The starting design is a nanobody modelled against the UPF0102 protein GX402_05815 from a Bacteroidales bacterium, or possibly one domain of it. Every structure and every change in binding described here comes from computation, with no experiment behind it.

Target: MFKNTNKEIGDLGEKIAGKYLISKGYEIVGQNIRWKKYEIDLIIKKDDWLIFVEVKTRKMGAYIPAIESINKNKLQAMSNFADNYIKEIDWNGNIRFDAVIISYSYLTPPIIKHIENLSIE

Starting nanobody: QVQLQESGGGLVQAGGSLRLSCKASGITFSDYIMTWYRQAPGKERELVALILFNGSTITVDSVKGRFTISRDNVQNTVYLEMNNLKPEDTAVYYCNALDPDTNEFYWGQGTQVTVSS

Co-folded model of the target and the binder:
């Protein structure tokens, strides 16, 4: 009965991530933006940085660590999106790829983890 | 020692109002994200409303427009104003404090809200 069934868990996680990032001094300049088959959850800006953010919401106690949930294919898709986006707005500053992981359970509040500067090794 | 103490629960008729309070001690309150959860008998604990240290709020759809979360960083207190209460709102309401930088969090003991039809 008391379940967040009126909203997808992902939508709640994106709200939390967005408000959290604003509270840390970021400006949100894009939200759920699509280009071809690519989609970016959030585009944020701070100083000379344009940052493309993947928001991931998961149940607490998941076997797999949060960092391993952002795979190579997703990061490449974000990069393809970013290449087009920076051309369209004529962006000449720095770019970065981040993740915000929202972990939820009935035992803990929503745990927020901001992972800066994703990379594939 | 960290303590969160809820108060303001009780028995109220449908359509009525209650104001819950959660007073914190032993933390730097302004650094914490404050959340109200509730748990009905036999159900999982669920998030009701959340307030960030800058005052930004999130309220779940089932209570949006009826419940309002707020905080007073001088009194180290978070509030849940509950209006137009329904029997479905019957639950133990829990306060939570989370430091998102360290992932340290604390639970209060809960306060019972009972809404009769």
């Amino acid at each position: 009965m008391f379940k967040n069934t009126n909203k997808e868990i992902g939508d709640l996680g994106e709200k939390i991530a967005g408000k959290y990032l604003i509270s840390k001094g970021y400006e949100i300049v894009g939200q759920n933006i699509r280009w071809k088959k690519y989609e970016i959850d959030l585009i944020i800006k701070k100083d000379d940085w344009l940052i493309f953010v993947e928001v991931k919401t998961r149940k607490m106690g998941a076997y797999i660590p949060a960092i391993e949930s952002i795979n190579k294919n997703k990061l490449q898709a974000m990069s393809n999106f970013a290449d087009n986006y920076i051309k369209e707005i004529d962006w000449n500053g720095n770019i970065r790829f981040d993740a915000v992981i929202i972990s939820y359970s009935y035992l803990t509040p929503p745990i927020i983890k901001h992972i800066e500067n994703l990379s594939i090794e | 020692q960290v303590q969160l103490q809820e108060s303001g629960g009780g028995l109220v008729q449908a359509g009525g109002s209650l104001r819950l309070s959660c007073k914190a001690s032993g933390i730097t309150f302004s650094d914490y994200i404050m959340t109200w959860y509730r748990q009905a008998p036999g159900k999982e604990r669920e998030l009701v409303a959340l307030i960030l240290f800058n005052g930004s709020t999130i309220t779940v759809d089932s209570v949006k427009g009826r419940f309002t979360i707020s905080r007073d960083n001088v009194q180290n207190t978070v509030y849940l104003e509950m209006n137009n209460l329904k029997p479905e709102d019957t639950a133990v309401y829990y306060c939570n404090a989370l430091d998102p930088d360290t992932n340290e969090f604390y639970w209060g003991q809960g306060t019972q809200v009972t809404v009769s039809s």

Numbering is sequential along each chain, not by an antibody scheme. The nanobody's CDR2 lies along a target helix, from K15 to S23, and D101 in its CDR3 forms a salt bridge with target K24. Other CDR3 and framework residues cover the target stretch from Y106 to I111. Each round mutates the parent, meaning the best nanobody so far.

What does S56Y/D101I do to the starting design?

Prediction: Computed binding goes down, and the placement becomes uncertain. S56 only grazes target K19, whereas D101 pairs with target K24, a salt bridge isoleucine cannot make. Either that loss or the bulky tyrosine could be responsible.

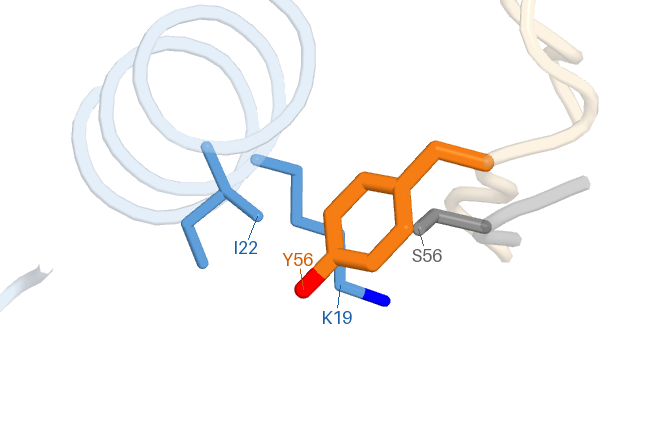
S56Y near target K19 and I22, with the old side chain gray, the new one orange and target residues blue. Here and below, any dashes link polar atoms that lie close in one sampled model; a bond that most other predictions lack is treated as absent in the text.

What about L52F, in CDR2?

Prediction: Computed binding goes up. Leucine rests against target K19, while phenylalanine also reaches target I16 and Y20. The ring probably covers more of this nonpolar patch, which includes the lysine's hydrocarbon stem. L52F enters the parent.

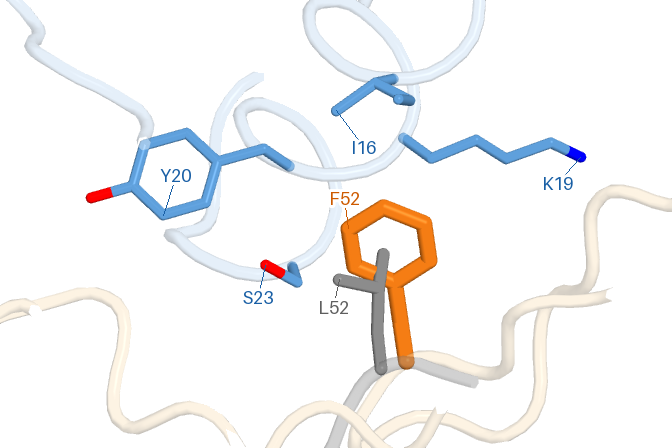
L52F beside target I16, K19 and Y20.

How does F52W/T57N compare?

Prediction: The pair takes computed binding down. Tryptophan keeps target I16 and K19 but loses Y20, and position 57 hardly meets target K19 either way. The larger ring may fit poorly, though it is not tested alone.

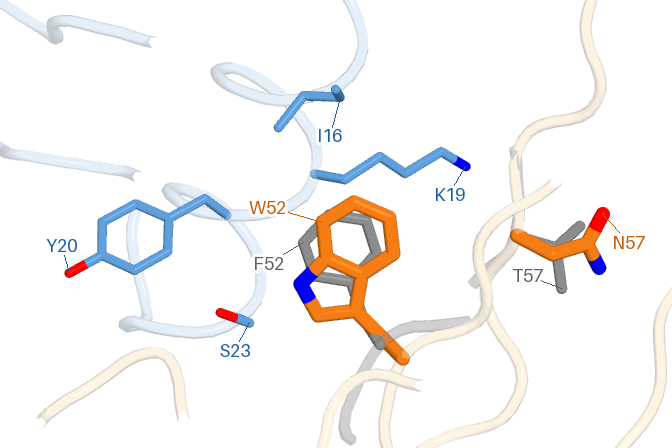
F52W/T57N with target I16, K19 and Y20.

What happens with S56N/L98Y?

Prediction: Up goes computed binding. In CDR3, L98 touches target P109, whereas tyrosine extends to target I111 and I112 and hydrogen bonds to the I112 backbone. N56 stays peripheral, and nanobody Y37 loses its hydrogen bond to target T108. Tyrosine is the likelier contributor, but the gain belongs to the pair, and both are kept.

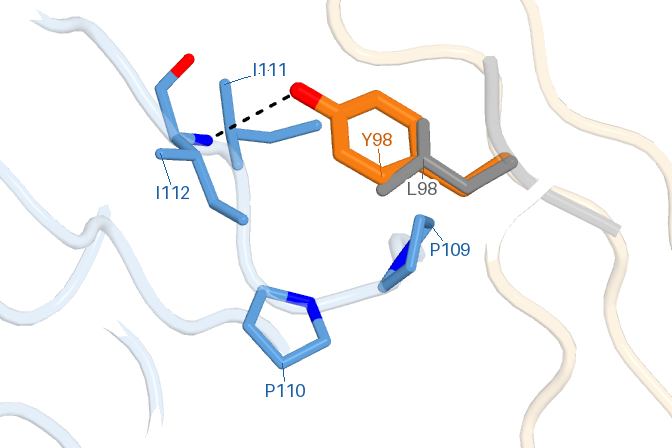
L98Y beside target P109, I111 and I112.

Where does L50I/F52G lead?

Prediction: Computed binding goes down sharply, with no reliable pose. L50 only brushes target I16, but glycine removes the entire ring lying on target I16, K19 and Y20, plausibly the greater disturbance.

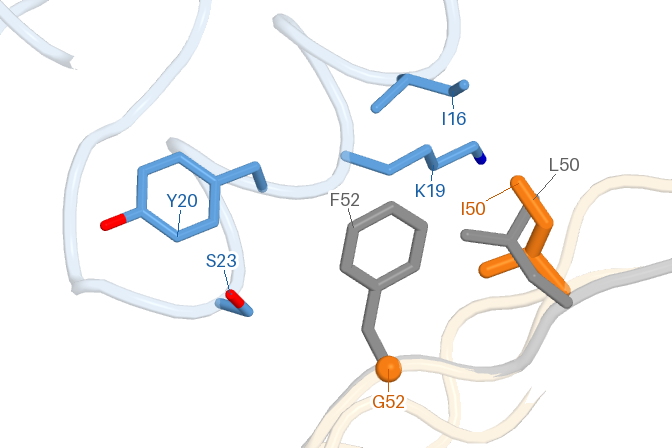
L50I/F52G overlaid on the parent's pose, near target I16, K19 and Y20.

What does I58G change?

Prediction: Computed binding goes far down. In CDR2, isoleucine sits against target K15, I16 and K19, while glycine holds no lasting contact. This part of the helix appears to need a side chain covering it.

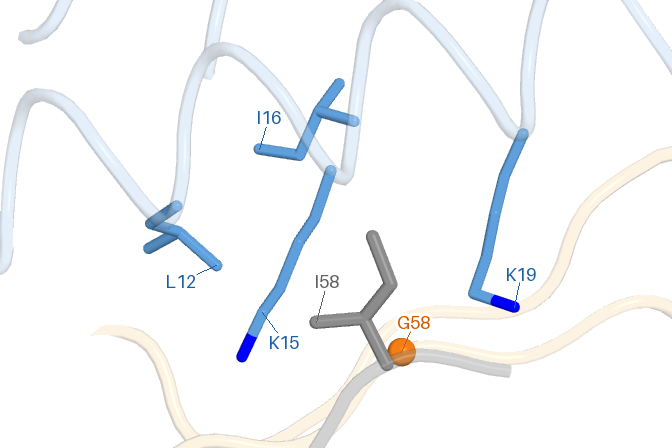
I58G facing target K15, I16 and K19.

And T57F, next door?

Prediction: Computed binding holds about level. Both residues merely skim target K19, so the ring seems to have little to cover. Nanobody Y37 regains its hydrogen bond to target T108, but the parent stays.

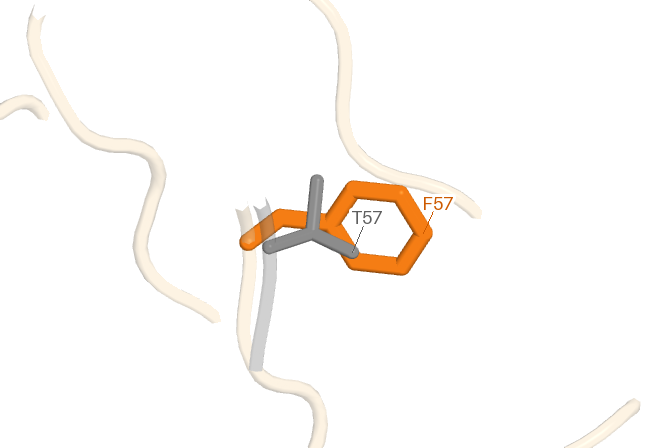
T57F, with no target residue close enough to draw.

What follows from L50I/N96I?

Prediction: Computed binding goes up. I50 settles against target I16, which leucine scarcely reached. In CDR3, I96 replaces a polar amide on target P109, plausibly a better match for proline's nonpolar ring. Framework Y37 also gains packing on target P109 and P110 and the hydrogen bond to the T108 backbone. Both mutations carry forward, their shares unresolved.

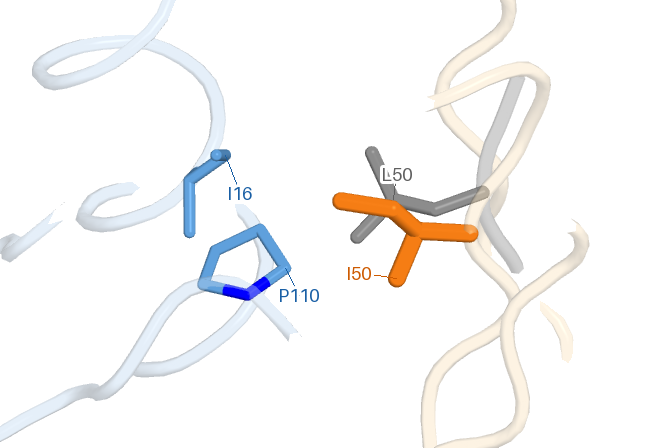
L50I near target I16 and P110.

How does I50L/F105D fare?

Prediction: Down goes computed binding. L50 contacts target I16 and adds P110. In CDR3, F105 covers target T108 and P109, but aspartate keeps only P109, and framework W107 loses its packing and hydrogen bond with target L107. A small, charged side chain may suit this surface poorly, although the reversion at 50 could contribute.

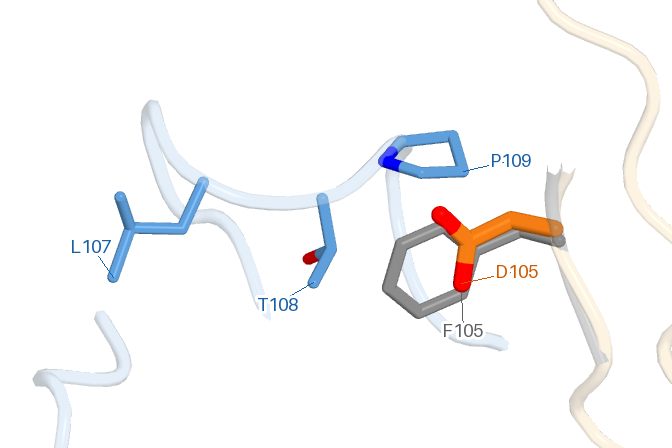
F105D beside target L107, T108 and P109.

What is the effect of Y98R?

Prediction: Computed binding goes down steeply, and no dependable pose emerges. Arginine is long and can donate hydrogen bonds, but it is flexible and charged. It presumably cannot replace an aromatic ring against the target's nonpolar P109, I111 and I112.

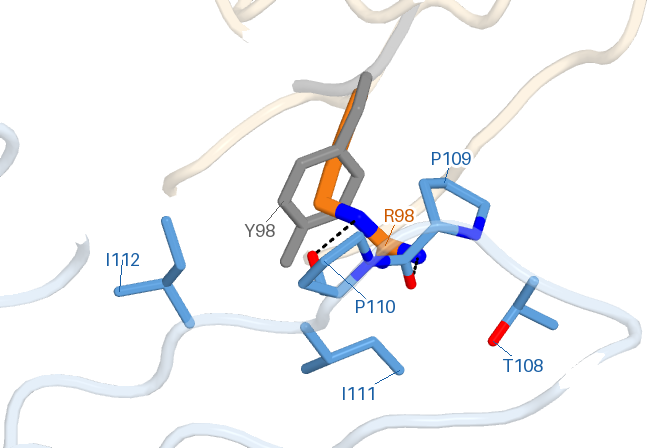
Y98R near target P109, I111 and I112.

What comes of D101E/F105M?

Prediction: These mutations send computed binding down. E101 retains the salt bridge to target K24, and M105 still touches target T108 and P109. Nearby, however, nanobody Y37 loses target P110, Y98 loses target P109, and W107 loses its hydrogen bond to target L107. The mutations may unsettle their neighbours, and neither can be singled out.

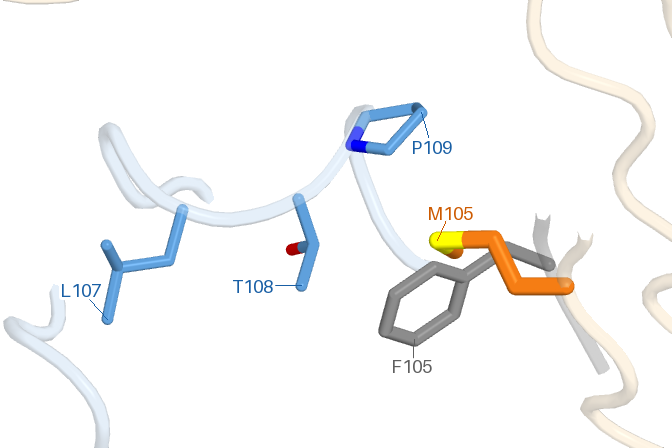
F105M beside target L107, T108 and P109.

What if the mutation is I58L?

Prediction: There is little change in computed binding. Leucine keeps target K15 and I16 and trades K19 for L12. Similar nonpolar bulk apparently serves equally well, and the parent retains isoleucine.

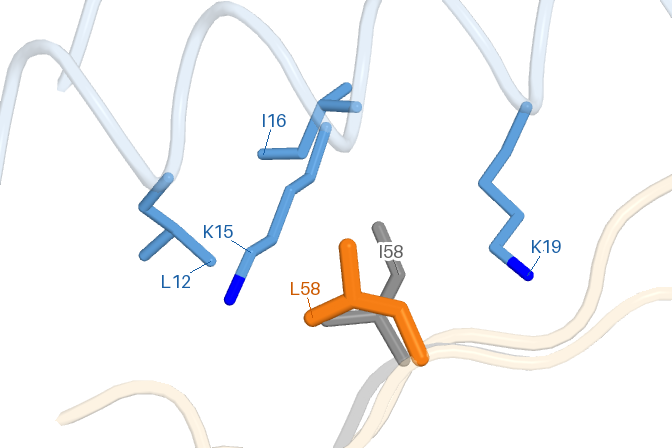
I58L with target L12, K15, I16 and K19.

How about F105Y?

Prediction: Computed binding stays roughly where it is. Tyrosine preserves the ring on target T108 and P109 and also reaches I111, without evident benefit. The parent keeps phenylalanine.

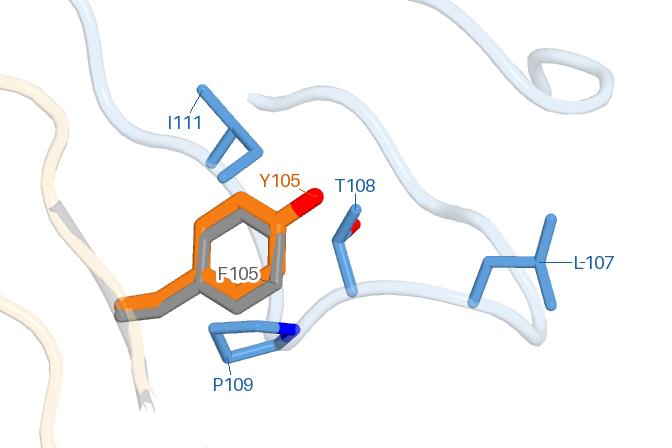
F105Y near target T108, P109 and I111.

What does I58D/Y98W do?

Prediction: Computed binding goes a long way down, leaving the pose in doubt. Aspartate might seem to suit target K15 and K19, but it removes nonpolar cover from them and from target I16. Tryptophan adds bulk and lacks tyrosine's hydroxyl near target I112. Either could explain the drop.

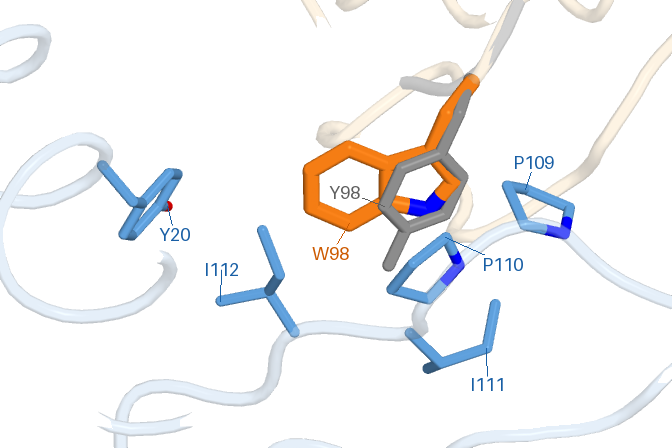
I58D/Y98W overlaid on the parent's pose, showing position 98 near target P109, I111 and I112.

What results from F52V/Y98A?

Prediction: The pair drives computed binding far down, without a trustworthy placement. Both new residues are nonpolar, but they are probably too short to replace the rings on the target helix and on target P109, I111 and I112.

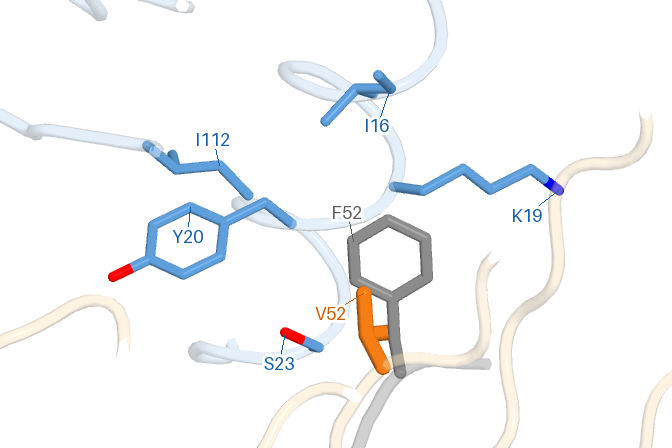
F52V beside target I16, K19 and Y20.

How does F52Q behave?

Prediction: Computed binding goes down markedly. Glutamine still reaches target K19 and Y20 but loses I16, and new contacts from nanobody Y37 do not compensate. This single mutation suggests that position 52 needs a broad nonpolar face as well as reach.

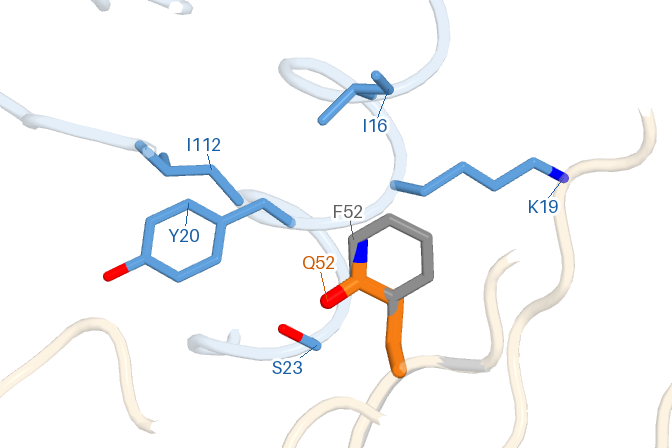
F52Q beside target I16, K19 and Y20.

What happens with N54S/Y98L?

Prediction: Computed binding goes down. S54 touches target S23 just as asparagine does. Leucine keeps target P109 but gives up I111, I112 and the backbone hydrogen bond. That fits a role for tyrosine, although N54S is not separately tested.

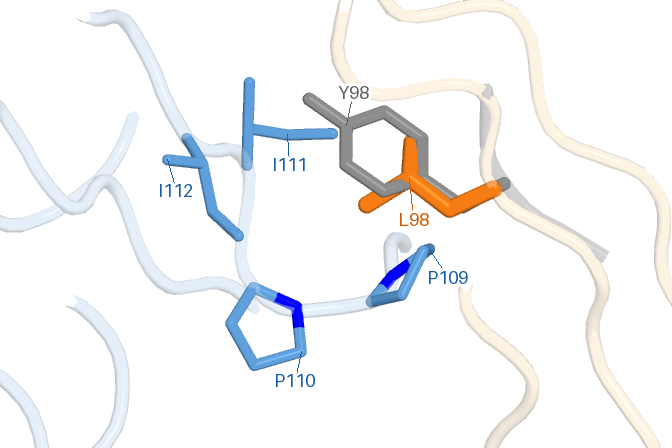
Y98L near target P109, I111 and I112.

The best design overall carries L50I/L52F/S56N/N96I/L98Y. Its computed binding is far above that of the start, and its interface is predicted with confidence.

Final nanobody: QVQLQESGGGLVQAGGSLRLSCKASGITFSDYIMTWYRQAPGKERELVAIIFFNGNTITVDSVKGRFTISRDNVQNTVYLEMNNLKPEDTAVYYCIAYDPDTNEFYWGQGTQVTVSS

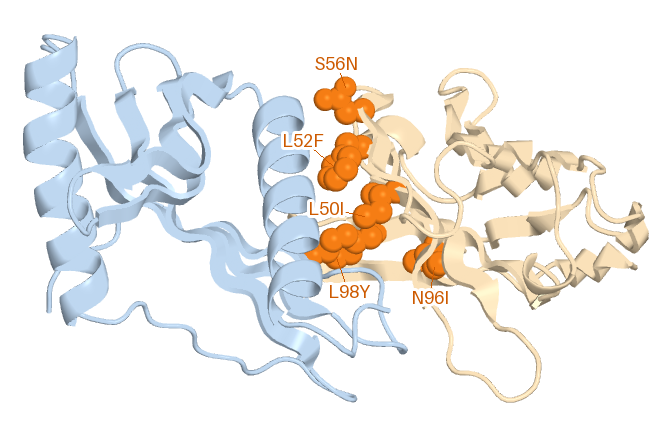
The final complex, with the target pale blue, the nanobody pale orange and the side chains that differ from the start as orange spheres.

The predictions favor a binder that covers two largely nonpolar patches. Against the target helix at K15, I16, K19 and Y20, they favor phenylalanine at nanobody position 52 and isoleucine or leucine at 58. Against target T108 to I112, they favor tyrosine at 98, which packs and hydrogen bonds to the backbone, and phenylalanine or tyrosine at 105. Isoleucines at 50 and 96 are favored as a pair.

Around these, the best model has framework Y37 and W107 bonding to the target backbone and D101 pairing with target K24, though none is tested alone. Added bulk at 57 brings no predicted gain. The clearest things to avoid are glutamine at 52, glycine at 58 and arginine at 98. Paired mutations also caution against very small residues or tryptophan at 52 and 98, and against aspartate at 58 or 105.